# Designing an antibody Fv against a Caudoviricetes coil-containing protein

The target is a coil-containing protein from an unclassified member of the Caudoviricetes, the tailed phages. The sequence used here may be a single domain of it.

Target sequence: MKDYLAMMLDGASMIMTGNGKYHILYKGVKHELDVFDASRIRKHPSIKKSRSNVWVQRKPRFRSGAQRYF

Starting Fv: VH: EVHLVESGGALVKPGGSLKLSCAASGFTIRVYLMSWVRQTPDKRLEWVATIYPGGSDKYYPDSVKGQFTISRDNAKNTLYLQMSSLKSEDTAMYYCSIEYNFAIRYWGQGTSVTVSS VL: DVLMTQTPLSLPVSLGDQASISCKSSQSLQHSNGNNFLEWYLQKPGQSPKLLVYKASNRFSGVPDRFSGSGSGTDFTLKISRVEAEDLGTYYCFQNLYARQAFGGGTKLEIK

The site lies mostly on β-strands, which supply target I15 to G18, K21, H23, L25, V29 to E32, N53 and V54. Target K2, G28, R51 and S52 sit in loops, and Y4 in a helix.

The structures and binding outcomes described here are all computed, not measured. Residues are numbered sequentially along each chain, without an antibody numbering scheme. Each candidate is made from the current lead, the best design so far, and compared with it.

## 1. Heavy-chain Y100Q and light-chain H31Y

Heavy-chain Y100 in CDR-H3 only grazes target T17, while light-chain H31 in CDR-L1 packs against and hydrogen-bonds to the target's own H31. Swapping them for glutamine and tyrosine is predicted to improve binding, and this candidate becomes the current lead.

Heavy-chain Q100 just brushes target N19. Light-chain Y31 keeps the hydrogen bond and spreads its packing across target K2, H31 and E32. The larger ring plausibly covers more surface, but the swaps arrive together, so neither can take the credit.

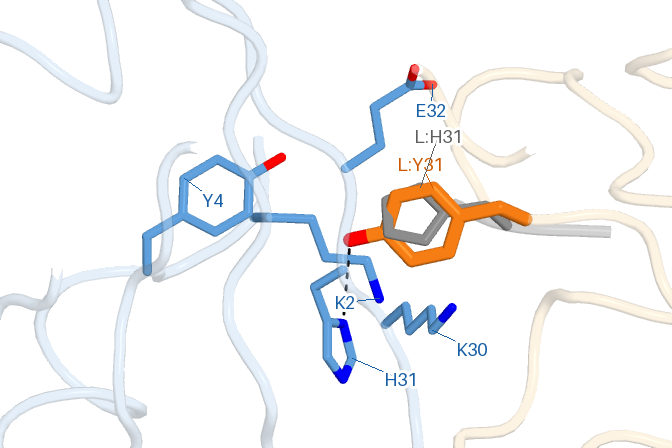
Light-chain H31Y near target K2, Y4, K30, H31 and E32, with the old side chain in gray, the new one in orange and the target's residues in blue. Throughout, dashed lines are the polar contacts of just the one model drawn; the discussion ignores those that don't recur across predictions.

## 2. Heavy-chain G54D

G54 in CDR-H2 lies at the edge of the interface, lightly touching target R51 and S52. An aspartate here is predicted to impair binding, so glycine stays.

The candidate has no reliable bound model to inspect. Although an acid beside target R51 looks attractive, the loop may need glycine's backbone freedom or lack room for a side chain.

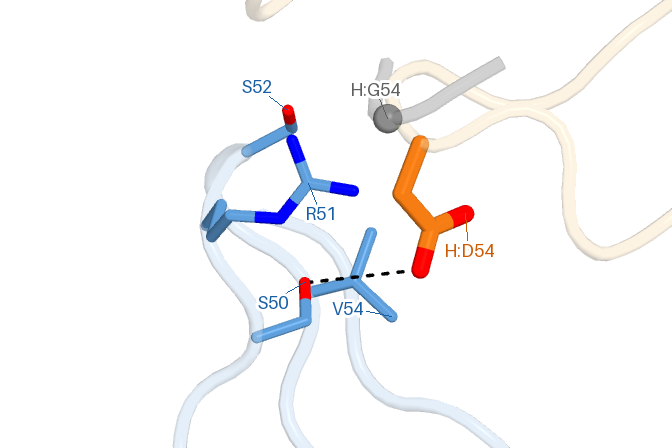
Heavy-chain G54D beside target S50, R51, S52 and V54.

## 3. Light-chain K55Q

K55 in CDR-L2 forms a salt bridge with target E32. With glutamine in its place, predicted binding is severely impaired, and the lead keeps its lysine.

No convincing complex emerges. Glutamine can donate hydrogen bonds but carries no charge, which suggests that target E32 needs a positive partner as the interface closes around it.

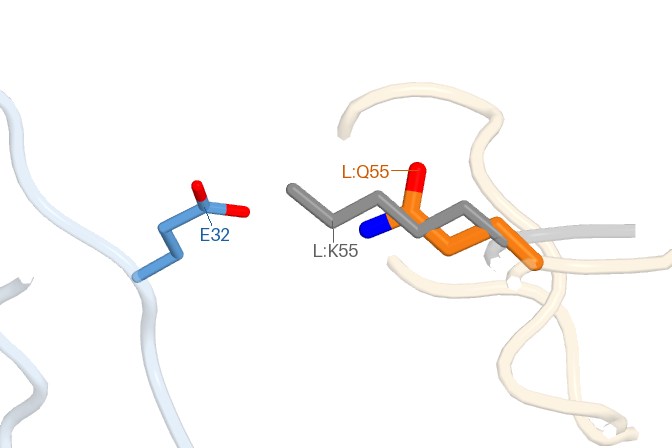
Light-chain K55Q and target E32.

## 4. Heavy-chain Y52L

Y52 in CDR-H2 rests on a patch formed by target I15, H23 and L25. The swap to leucine is predicted to impair binding greatly and is dropped.

The position of this candidate on the target is uncertain. Leucine retains hydrophobic character but gives up tyrosine's reach, flat ring and hydroxyl, so being nonpolar is apparently not enough for this patch.

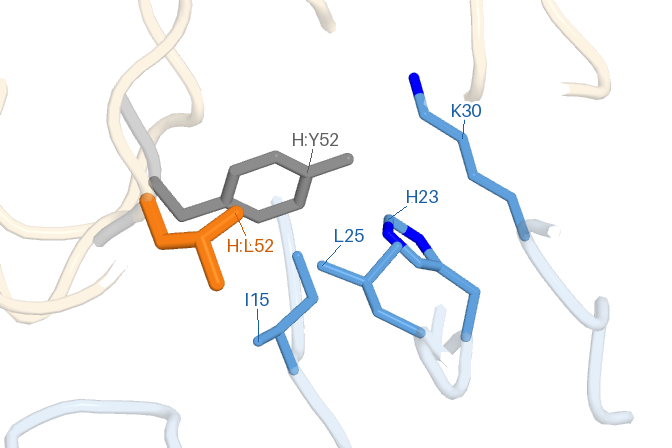
Heavy-chain Y52L with target I15, H23, L25 and K30.

## 5. Heavy-chain D57S

D57, also in CDR-H2, makes only glancing contact with target S13. Serine is predicted to improve binding, and the swap joins the lead.

Heavy-chain S57 lightly touches target L25, and elsewhere heavy-chain N101 gains a backbone-to-backbone hydrogen bond with target T17. A small neutral residue may be easier to accommodate near leucine than an unpaired charge, though such faint local contacts do not settle the cause.

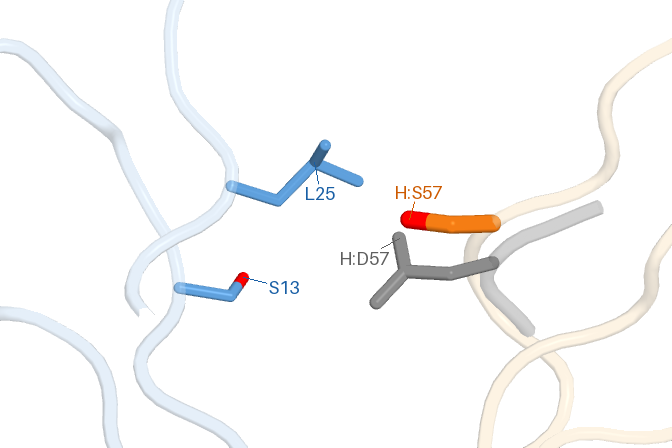
Heavy-chain D57S near target S13 and L25.

## 6. Heavy-chain R105E

R105 in CDR-H3 has no persistent contact with the target. Reversing its charge with glutamate leaves predicted binding about the same, and the lead retains arginine.

The glutamate does not engage the target either, which probably explains the tolerance. The backbone bond between heavy-chain N101 and target T17 disappears at no evident cost, so it seems to contribute little.

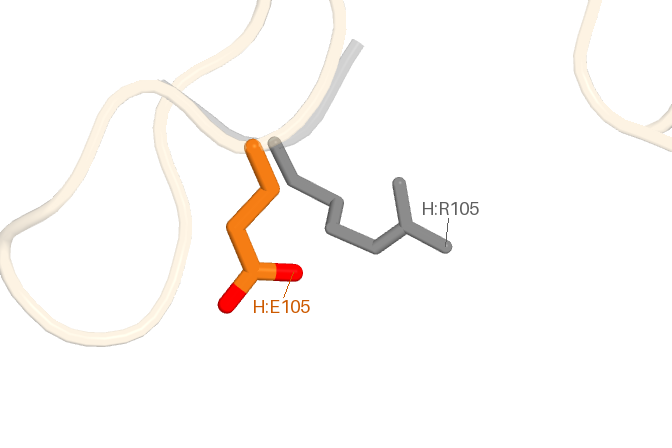
Heavy-chain R105E, with no target residue close enough to be drawn.

## 7. Heavy-chain Y52F

In the current lead, Y52 packs against target I15 and L25. Phenylalanine removes only its hydroxyl, yet the swap is predicted to impair binding sharply. Tyrosine remains.

As with leucine, no dependable bound arrangement is found. Both replacements lack the hydroxyl, which points to a role for that group. Heavy-chain Y52 does hydrogen-bond to target H23 in the starting design, but that bond is not seen in the current lead, so the contacts explain the loss only in part.

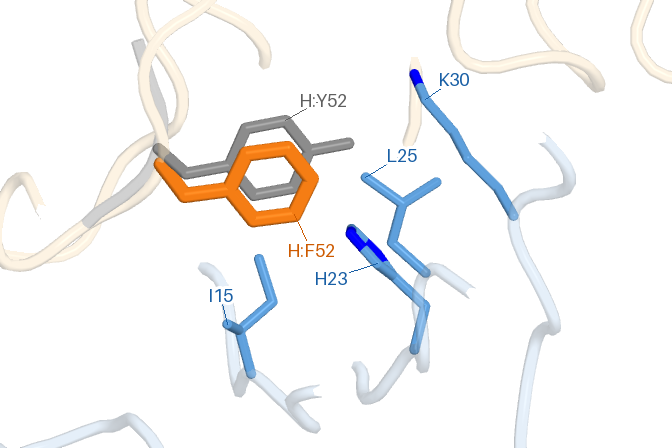
Heavy-chain Y52F with target I15, H23, L25 and K30.

## 8. Heavy-chain L33Y

L33 in CDR-H1 only skims target H23 in the current lead. Enlarging it to tyrosine is predicted to impair binding heavily, and leucine is kept.

The complex cannot be modelled with confidence. A long, rigid side chain may crowd the target strands or neighbouring antibody loops. Light contact does not necessarily mean spare room.

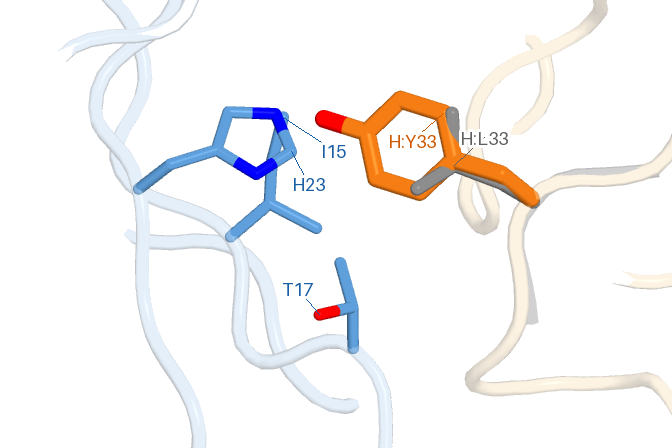
Heavy-chain L33Y, laid onto the earlier design's pose, with target I15, T17 and H23.

## 9. Heavy-chain N101D

N101 in CDR-H3 packs against target K21, and its backbone hydrogen-bonds to that of target T17. Aspartate makes no appreciable difference to predicted binding and is not carried forward.

Heavy-chain D101 still packs on target K21, but forms no salt bridge and loses the bond to T17. Meanwhile, target G18 gains a backbone bond from heavy-chain V31 and packing from heavy-chain Y32. The similar shapes of asparagine and aspartate may matter more here than their charge.

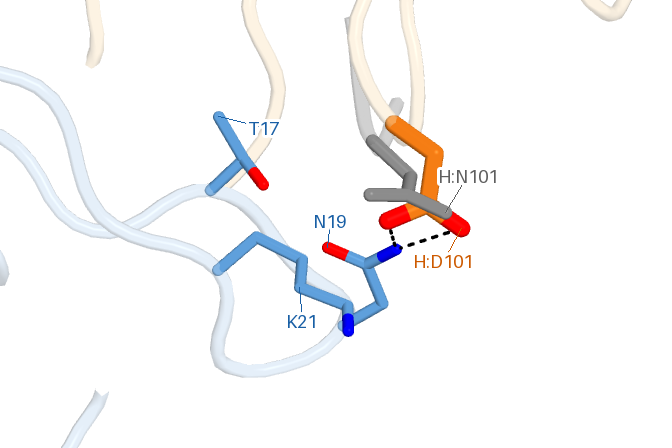
Heavy-chain N101D beside target T17, N19 and K21.

## 10. Heavy-chain F102S

F102 in CDR-H3 lies against target H23, K30 and E32. Cutting it back to serine greatly impairs predicted binding, so the lead is unchanged.

This candidate yields no trustworthy placement. The ring probably fills a central space, covering the target's histidine and the aliphatic stems of its charged residues, which a small polar side chain cannot do.

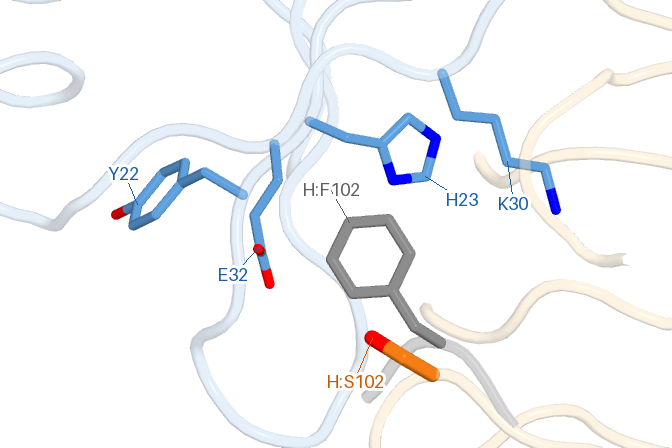
Heavy-chain F102S with target Y22, H23, K30 and E32.

## 11. Light-chain A99F

A99 in CDR-L3 sits against target G28, with a hydrogen bond between their backbones. Phenylalanine is predicted to impair binding and is set aside.

Light-chain F99 keeps that bond and packs more widely, on target L25, G28, V29 and K30. Heavy-chain Y32 and P53 also gain packing on target G18 and T17, respectively. However, heavy-chain Y59 loses target L25, and heavy-chain N101 loses its bond to T17. The new ring may compete with Y59, disturbing an existing fit as it adds contacts.

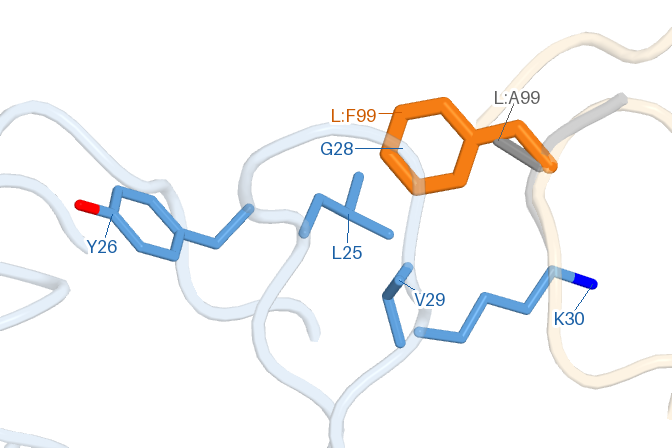
Light-chain A99F near target L25, Y26, G28, V29 and K30.

## 12. Light-chain F37Y

F37 in CDR-L1 packs against target E32. Adding a hydroxyl by swapping to tyrosine is predicted to improve binding, making this the current lead.

Light-chain Y37 preserves the packing and adds a hydrogen bond to target E32. That glutamate in turn loses its bond to light-chain N33 and its packing with light-chain Y31, while the bond from heavy-chain N101 to target T17 also goes. A donor held on an already positioned ring likely suits the carboxylate well enough to outweigh these losses.

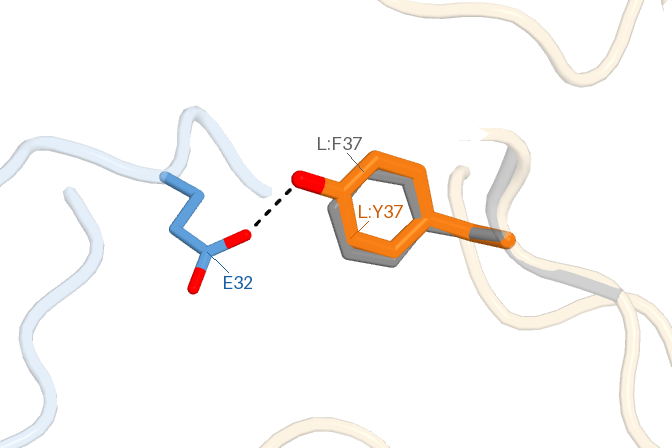
Light-chain F37Y and target E32.

## 13. Heavy-chain Y32N and light-chain Y37F

Heavy-chain Y32 in CDR-H1 grazes target G18, and light-chain Y37 both packs on and hydrogen-bonds to target E32. Together, the swaps to asparagine and back to phenylalanine are predicted to impair binding. Both tyrosines stay.

Heavy-chain N32 makes no lasting contact, and light-chain F37 retains only the packing. Light-chain Y31 and N33 recover their contacts with target E32, and the backbone of heavy-chain V31 bonds to target N53. Losing the light-chain hydroxyl fits the previous result, but the heavy-chain swap may also contribute.

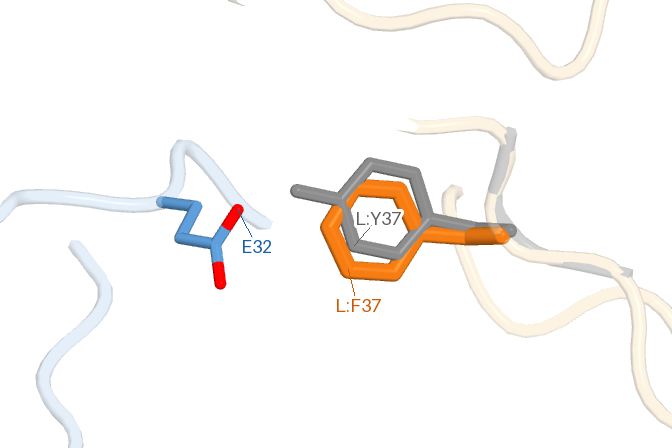
Light-chain Y37F and target E32.

## 14. Heavy-chain Y59W and light-chain N33G

Heavy-chain Y59 in CDR-H2 packs on target L25, while light-chain N33 in CDR-L1 now only brushes target E32. The candidate with tryptophan and glycine is predicted to impair binding, and neither swap is kept.

Heavy-chain W59 reaches target G28 as well as L25, and the backbone of heavy-chain G54 bonds to target R51. Light-chain G33 loses touch with the target, and light-chain N35 no longer bonds to E32. Glycine may loosen CDR-L1, or tryptophan may shift the fit; the two effects cannot be separated.

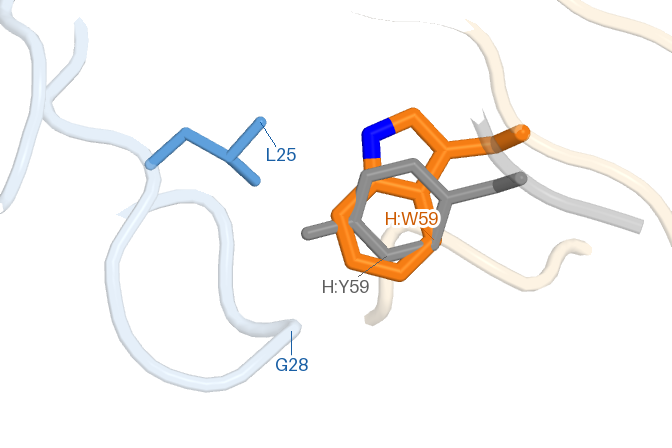
Heavy-chain Y59W with target L25 and G28.

## 15. Light-chain S32Q

S32 in CDR-L1 has a marginal contact with target K2. Predicted binding is essentially unchanged with glutamine, so serine remains.

Light-chain Q32 skims target K2 and Y4, while light-chain Y31 stops packing on K2 and light-chain N35 loses its bond to target E32. The position appears peripheral enough to accept a longer polar side chain without benefiting from it.

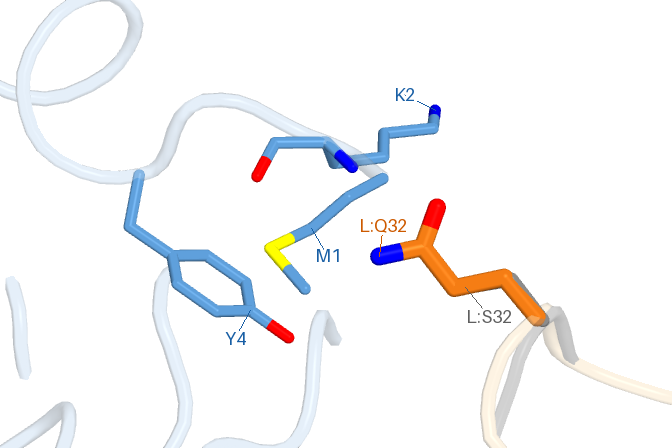
Light-chain S32Q near target M1, K2 and Y4.

## 16. Light-chain Y31D

Light-chain Y31 packs against target K2 and H31 and hydrogen-bonds to the latter. Replacing it with aspartate is predicted to impair binding, and the lead keeps tyrosine.

Light-chain D31 holds no stable contact. Target E32 also loses its bond to light-chain N35 and its packing with light-chain Y37, although heavy-chain V31 and L33 gain packing on target G18 and H23, respectively. Aspartate is probably too short to replace a ring here, and its charge may be unwelcome near E32.

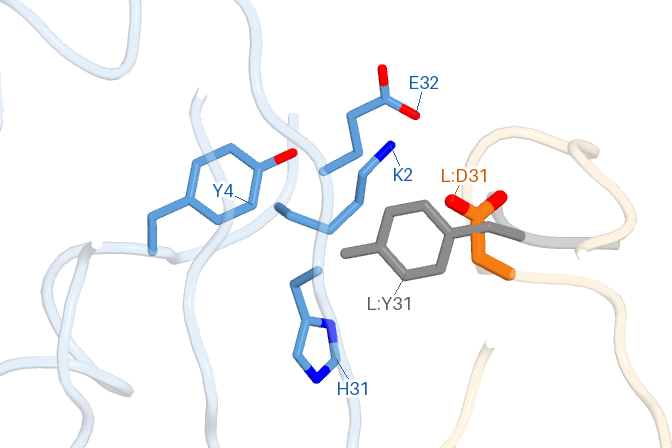
Light-chain Y31D with target K2, Y4, H31 and E32.

## The final design and what the target wants

The best design is candidate 12, which carries heavy-chain D57S and Y100Q and light-chain H31Y and F37Y. It is predicted to bind far better than the starting Fv, with moderate confidence in the modelled interface.

Final Fv: VH: EVHLVESGGALVKPGGSLKLSCAASGFTIRVYLMSWVRQTPDKRLEWVATIYPGGSSKYYPDSVKGQFTISRDNAKNTLYLQMSSLKSEDTAMYYCSIEQNFAIRYWGQGTSVTVSS VL: DVLMTQTPLSLPVSLGDQASISCKSSQSLQYSNGNNYLEWYLQKPGQSPKLLVYKASNRFSGVPDRFSGSGSGTDFTLKISRVEAEDLGTYYCFQNLYARQAFGGGTKLEIK

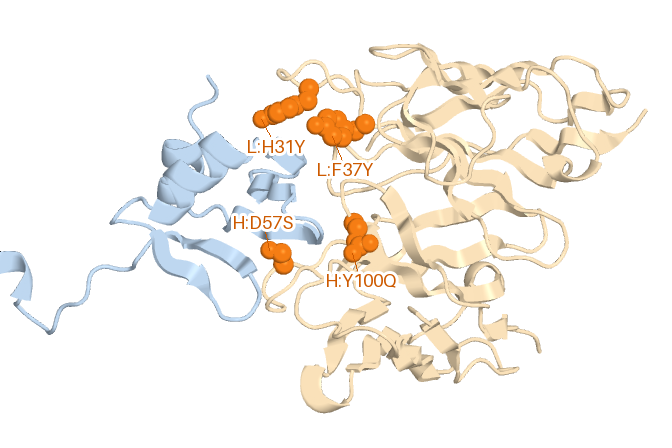
The whole final complex, with the target in pale blue, the binder in pale orange and the side chains that differ from the start as orange spheres.

The predictions favor surrounding target E32 with a positive charge at light-chain 55 and hydrogen-bond donors, especially tyrosine at light-chain 37. They also favor rings that cover the strands: heavy-chain F102 over target H23, K30 and E32, heavy-chain Y52 with its hydroxyl over I15, H23 and L25, and light-chain Y31 against target K2 and H31.

In the model, target K30 is held by a salt bridge from heavy-chain E99 and hydrogen bonds from light-chain N96 and the backbone of light-chain L97, though none of these residues is varied. Around the edges, small residues are favored: glycine at heavy-chain 54, serine at heavy-chain 57 and alanine at light-chain 99. The swaps tried at heavy-chain 101 and 105 and light-chain 32 make little difference.

The predictions argue against neutralizing light-chain K55, replacing heavy-chain Y52 or shrinking heavy-chain F102. They also disfavor bulky rings at heavy-chain 33 and light-chain 99, and aspartate at heavy-chain 54 and light-chain 31.